User: My target is ferrous iron transport protein A: MENLRPLCLIPMGKTGSIKKITGKDIIKRRLMDLGFVEGTAVKAVRKSPTGDPTAYLVKGVLIALRKEEASMVLCVEGGVSNERGFPRGD

My starting design is a 63-residue minibinder: PPPPDGYRFVVIYNPDGSSATRLEADDAEMIREWYEGFRADGYKPVLVKSRAEAKALVAAANQ

Modelled complex:
């Protein structure tokens, strides 16, 4: 079995590949609408000044998630990033 | 209190204005913290009212 980790445990600057989203259907649907879908790379970019929430780069957009929400997203760390950081140069 | 029905938006320009990214968060306090943090780091954040407006500003900046 691959090394699954909650998104909230992916280190700053590192990327995970989304494998599945746990939790209640309404939160799962919102995350999927924001681009958190299986196979998508997500990069942990920046913590807020107070340490939570964290901004995650997904499909060129920064999405701020609280630790509780990010813990519902299970990833394989070390996935391929389609971003080098933020802000994105085109 | 934050609106119950949506995310909040900020468009973050590079200091020289050459490109931009947008950030979404689901309450106003979270957005304010991000705004101030980016501003302190030398970026030029701008609060916007809608996802459509944020997307348009990013597209214009990055063309």
């Amino acid at each position: 079995m691959e090394n699954l980790r909650p998104l909230c445990l992916i280190p700053m600057g590192k990327t995970g590949s989304i494998k599945k989203i746990t939790g209640k259907d309404i939160i799962k649907r919102r995350l999927m609408d924001l681009g958190f879908v299986e196979g998508t790379a997500v990069k942990a970019v920046r913590k807020s000044p107070t340490g939570d929430p964290t901004a995650y780069l997904v499909k060129g957009v920064l999405i701020a998630l609280r630790k509780e929400e990010a813990s519902m997203v299970l990833c394989v760390e070390g996935g391929v990033s389609n971003e080098r950081g933020f802000p994105r140069g085109d | 209190p934050p609106p119950p029905d949506g995310y909040r938006f900020v468009v973050i320009y590079n200091p020289d204005g050459s490109s931009a990214t947008r950030l979404e968060a689901d309450d106003a306090e979270m957005i304010r913290e991000w705004y101030e943090g980016f501003r302190a780091d030398g970026y030029k954040p701008v609060l916007v009212k809608s996802r459509a407006e944020a997307k348009a500003l990013v597209a214009a900046a990055n063309q």

How does it sit?

Reply: Binder R22 and E24 pair their strand with the target's, hydrogen-bonding to the backbone of L62 and A64. From the binder's first helix, W34 rests on the target's sheet and adjoining loop, while binder D27 and D41 form salt bridges with target R66 and R46. All structures and binding outcomes here are computed predictions, not measurements.

User: Binder M30 rests on target P53 and R66, and Y43 grazes target R46, F86 and P87. Give me a call on M30→I + Y43→F: keep, cut, or indifferent?

Reply: Cut; predicted binding worsens. No reliable bound arrangement emerges. Branched isoleucine may suit the helix poorly, but either edit could be responsible.

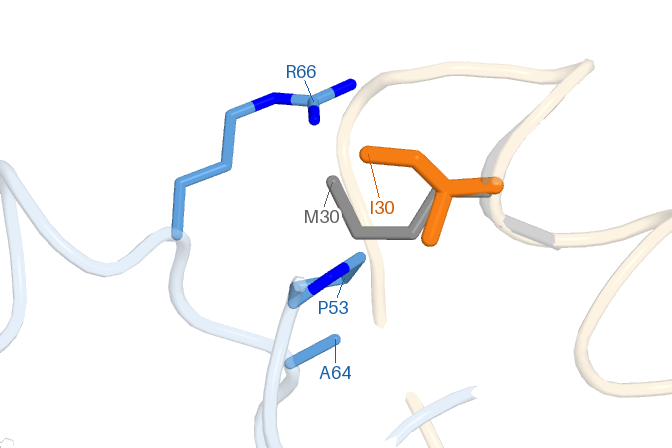
M30→I beside target P53, A64 and R66, with the old side chain gray, the new one orange and target residues blue. Each close-up shows one of several predicted models, with close polar atoms joined by dashes; a bond that most other predictions lack is treated as absent in the text.

User: Binder G37, in the first helix, just brushes target R46. Assume G37→A is introduced. Is binding predicted to drop?

Reply: No, it's predicted to stay about level. Alanine also only brushes R46, apparently adding little, so the starting design stays.

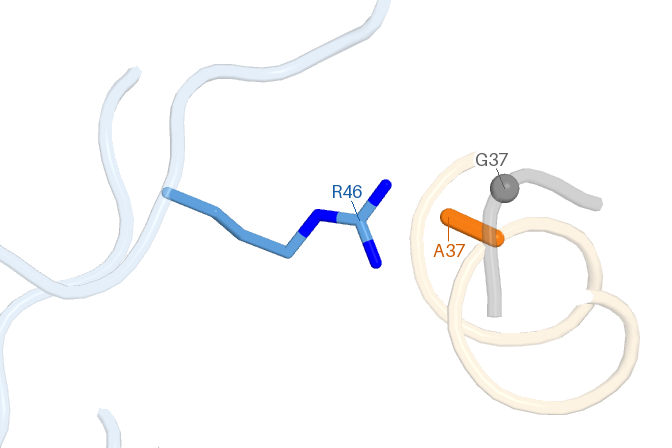
G37→A beside target R46.

User: Binder E24 lays its side chain against target I63. Does E24→I strengthen, weaken or preserve binding, by your best estimate?

Reply: Roughly preserves it, by this estimate, so it isn't adopted. Isoleucine retains the strand pairing and touches target V61 as well as I63. Binder Y7 and T21 gain hydrogen bonds to target R30 and G85, yet these additions bring no clear benefit.

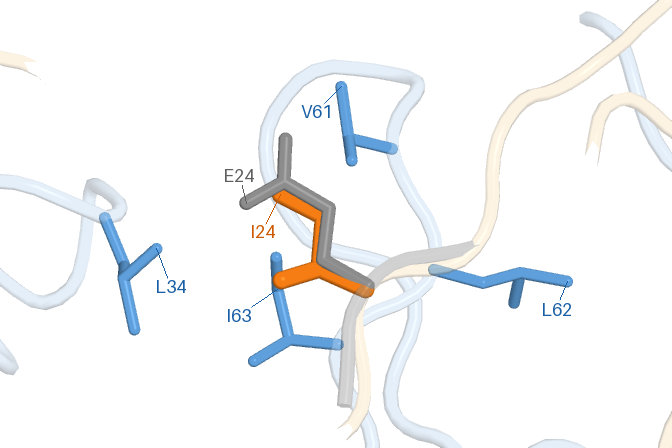
E24→I with target L34, V61, L62 and I63.

User: Binder L23 leans on target L62, and M30 on target P53 and R66. What's your call on L23→I + M30→Y?

Reply: Cut; modelled binding worsens, and the binder's placement becomes uncertain. Altered branching on the strand or a bulky ring on the helix could spoil the fit, but the effects can't be separated.

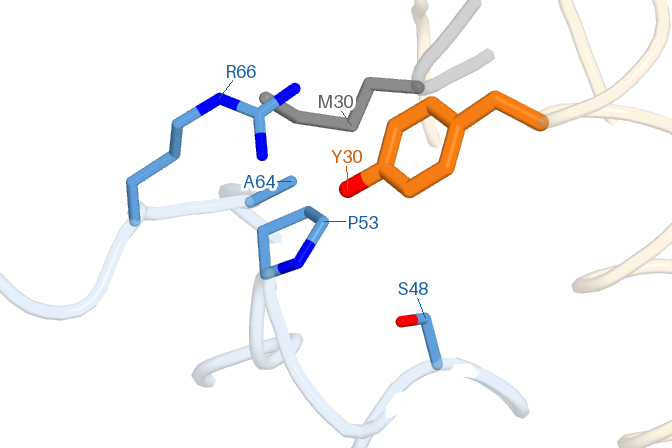
M30→Y with target S48, P53, A64 and R66.

User: Suppose that leucine against target L62 changes alone, as L23→D. Is binding predicted to drop?

Reply: Yes, it's predicted to drop sharply, with no dependable model of the complex. Putting a charge against nonpolar L62 probably costs both hydrophobic packing and aspartate's favorable contact with water.

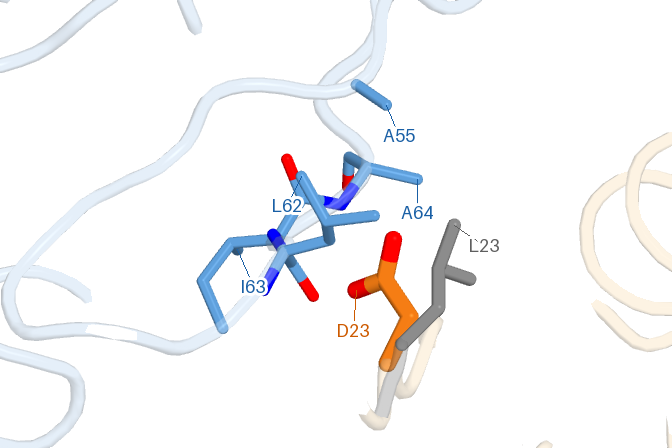
L23→D laid onto the earlier design's pose, with target A55, L62, I63 and A64.

User: Binder W34 contacts target R46, K47, S48, P53, T54, A55 and A64. Would you estimate that W34→F strengthens, weakens or preserves binding?

Reply: Strengthens it greatly, by this prediction, making this the best design so far. Phenylalanine touches the same residues, and binder E33 now meets target S48 and hydrogen-bonds to it. The smaller ring may let the helix settle more comfortably against this patch.

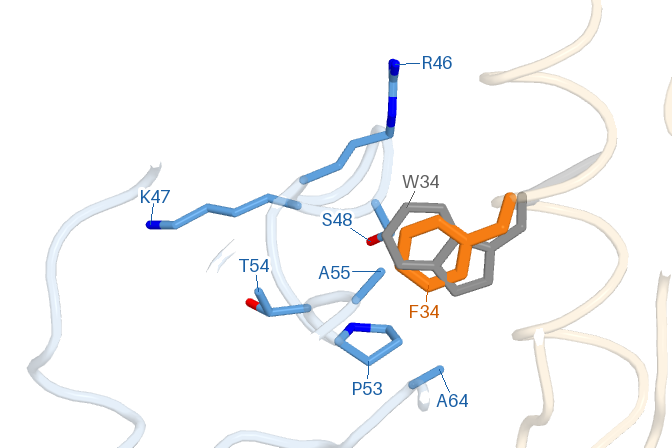
W34→F among target R46, K47, S48, P53, T54, A55 and A64.

User: Binder F34 now occupies that patch, while loop residue D5 has no lasting target contact. Keep, cut, or indifferent on D5→E + F34→M?

Reply: Indifferent; predicted binding is about flat, so F34 stays. Binder E5 remains unengaged, and methionine holds the patch except for target R46 and K47. A flexible hydrophobic side chain apparently can stand in for the ring.

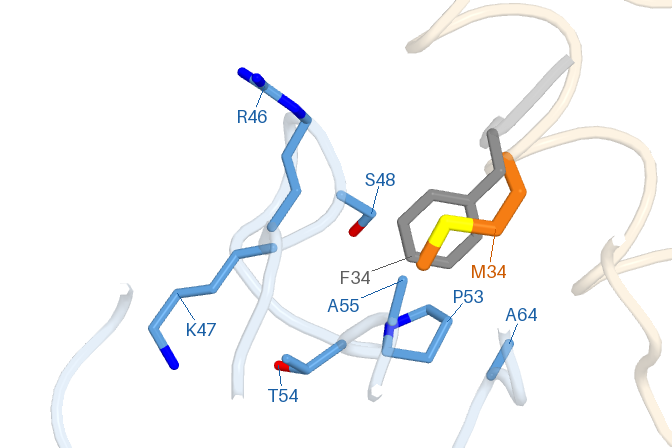
F34→M among target R46, K47, S48, P53, T54, A55 and A64.

User: Binder E24 touches target I63 and pairs with L62 and A64. With E24→A, is binding expected to fall?

Reply: Yes, it's expected to fall. The backbone hydrogen bonds survive, but the I63 contact goes, suggesting alanine is too short to cover this part of the target's strand.

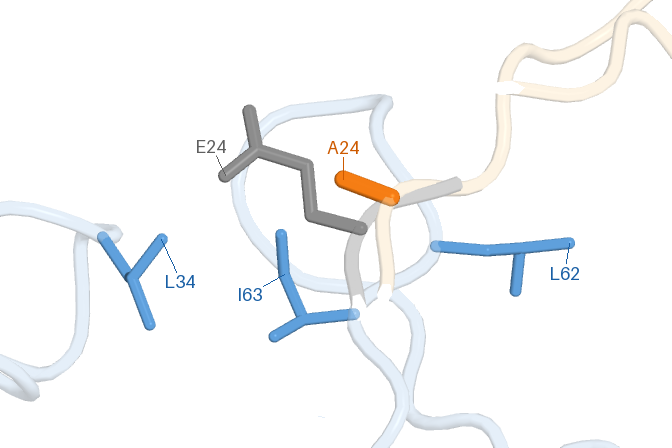
E24→A with target L34, L62 and I63.

User: Binder loop residue T21 touches target L62, G85 and F86, hydrogen-bonding to G85's backbone, and F34 sits in its patch around target P53. What's your estimate for T21→V + F34→W?

Reply: Predicted binding weakens greatly. Valine loses G85, while tryptophan covers the same patch. Binder M30 also loses target A64 and R66, and E33 its hydrogen bond to target S48. Tryptophan probably contributes, given the earlier single edit, but valine's share is unknown.

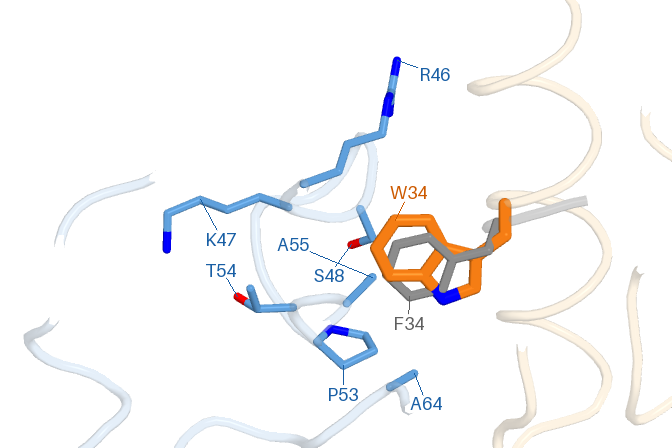
F34→W among target R46, K47, S48, P53, T54, A55 and A64.

User: Binder A20, in a loop, grazes target G85, and R51, in the second helix, grazes target L34. Your call on A20→S + R51→P?

Reply: Cut; computed binding is far worse. Serine only skims target P87, proline makes no stable contact, and binder F34 loses target R46. Proline may disrupt its helix, though this candidate doesn't isolate that.

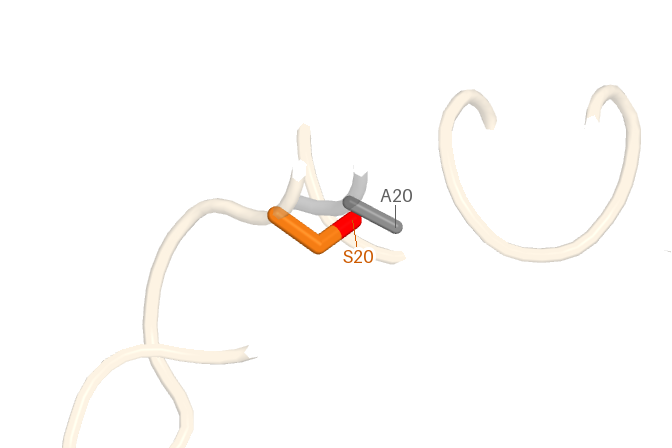
A20→S, with no target residue close enough to draw.

User: Binder E33 hydrogen-bonds to target S48 and T50, while loop residue Y7 has no steady partner on the target. Assume Y7→A + E33→M. Is a drop predicted?

Reply: No, binding is predicted to stay about level, and neither edit is kept. Binder A7 is unengaged, and methionine lies against target S48 and P49. That packing may offset the lost hydrogen bonds.

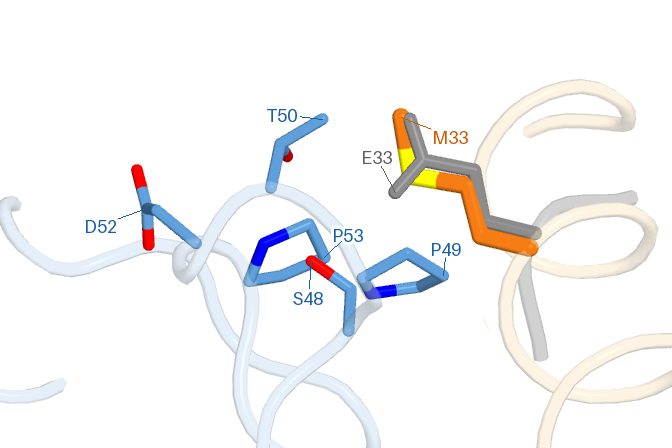
E33→M with target S48, P49, T50, D52 and P53.

User: Binder A20 and G37 scarcely reach target G85 and R46, respectively. Does A20→D + G37→A strengthen, weaken or preserve binding?

Reply: Strengthens it, by this prediction, so both join F34 in the best design so far. D20 forms a salt bridge with target R88, and A37 rests on target P49. Binder E24 gains target V61, while F34 loses target R46. The charge pair is a plausible cause, since G37→A alone is neutral in the starting design, but alanine may help here too.

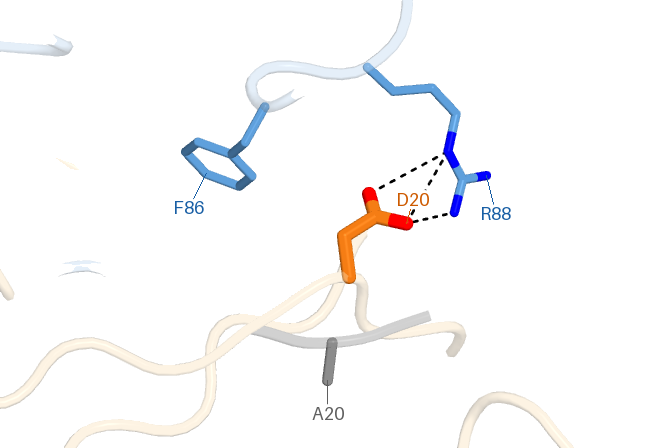
A20→D with target F86 and R88.

User: Binder D20 now pairs with target R88. Keep, cut, or indifferent on D20→N?

Reply: Cut; predicted binding worsens. Asparagine loses the salt bridge and merely brushes target G60 and G85, although binder F34 regains target R46. Because asparagine is similar in size but neutral, the charge probably matters.

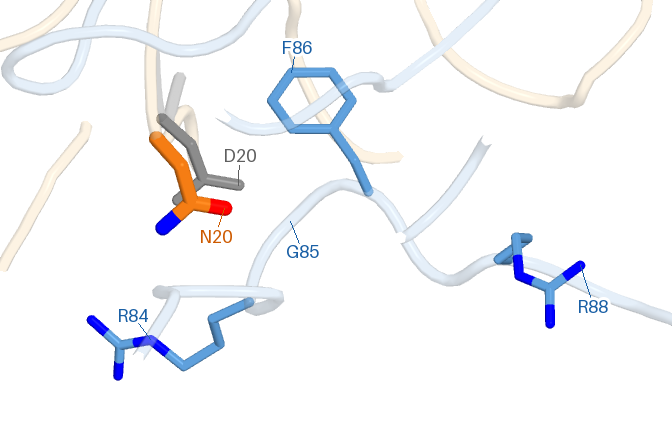
D20→N with target R84, G85, F86 and R88.

User: Binder E24 lies across target V61 and I63, and E33 hydrogen-bonds to target S48. Would E24→I + E33→D lower predicted binding?

Reply: Yes, it's predicted to fall steeply, leaving no trustworthy placement. Aspartate is shorter and less favorable in a helix than glutamate, but this pair can't show which edit does the damage.

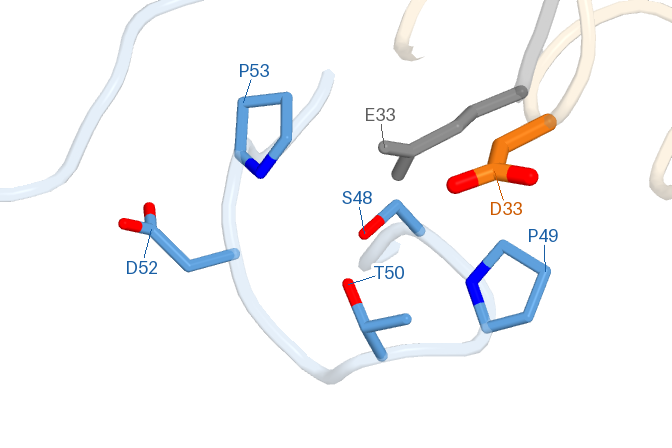
E33→D laid onto the earlier design's pose, with target S48, P49, T50, D52 and P53.

User: What's your estimate for E24→I alone in the best design so far, replacing that glutamate over target V61 and I63?

Reply: It greatly weakens predicted binding, again without a reliable complex, so E33→D isn't needed for such a loss. The same edit is neutral in the starting design. Its effect seems to depend on the other edits present, and the contacts don't explain why.

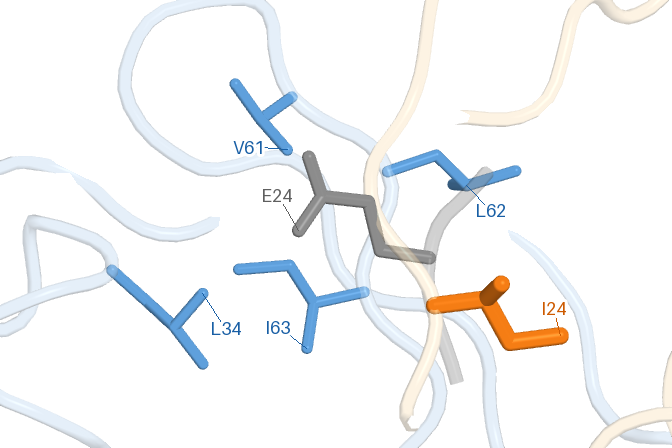
E24→I with target L34, V61, L62 and I63.

User: Binder S19 sits in a loop without lasting target contact. Your call on S19→G?

Reply: Cut; modelled binding worsens. Glycine makes no steady contact either, but binder D20 loses its salt bridge to target R88, which binder Y43 now touches. A more flexible loop may hold D20 less well.

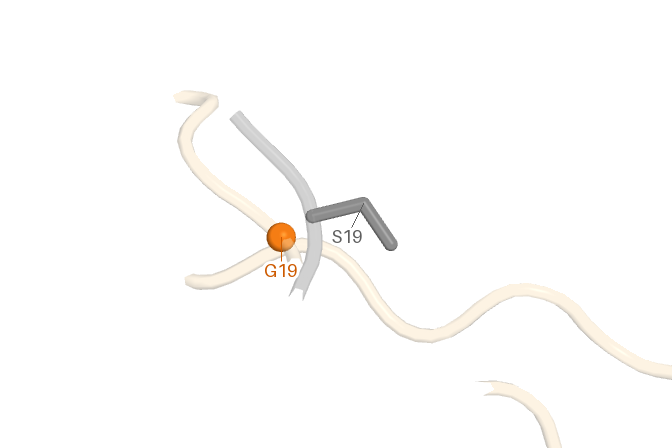
S19→G, with no target residue close enough to draw.

User: Which design comes out best overall?

Reply: The one carrying A20→D + W34→F + G37→A, predicted to bind far better than the start, with a confidently modelled interface: PPPPDGYRFVVIYNPDGSSDTRLEADDAEMIREFYEAFRADGYKPVLVKSRAEAKALVAAANQ

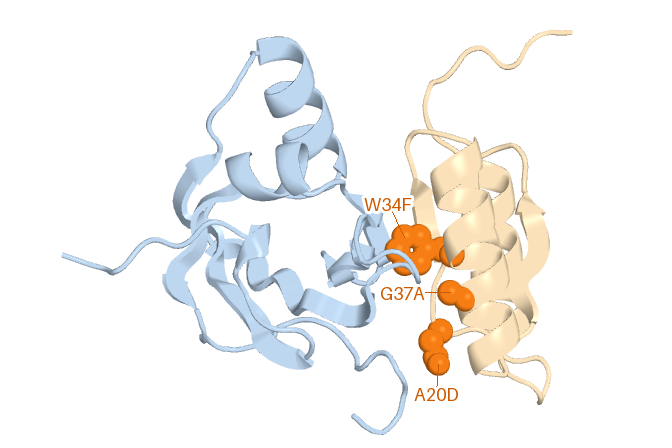
The final complex, with the target pale blue, the binder pale orange and side chains changed from the start as orange spheres.

User: What does this target want from a binder?

Reply: The predictions favor a binder strand at 22–24 paired with target L62 and A64. They prefer hydrophobic L23 against target L62, and E24, whose long side chain covers target V61 and I63. In the preceding loop they favor a negative charge at 20 for target R88, with S19 retained and T21 against target L62 and F86.

On the helix, they favor a medium-sized hydrophobic residue at 34, phenylalanine or possibly methionine, over target P53, A55 and A64. Binder M30, A37 and F38 extend the packing, while acidic D27 and D41 meet target R66 and R46. Binder position 33 seems to accept either hydrogen bonding or nonpolar packing at target S48.

In the binder, the predictions disfavor tryptophan at 34, aspartate at 23, asparagine at 20, glycine at 19 and alanine at 24, as well as isoleucine at 24 once the kept edits are present. Replacing M30 or T21, or putting proline at 51, fares poorly too, but appears only alongside other edits, so those warnings are less certain.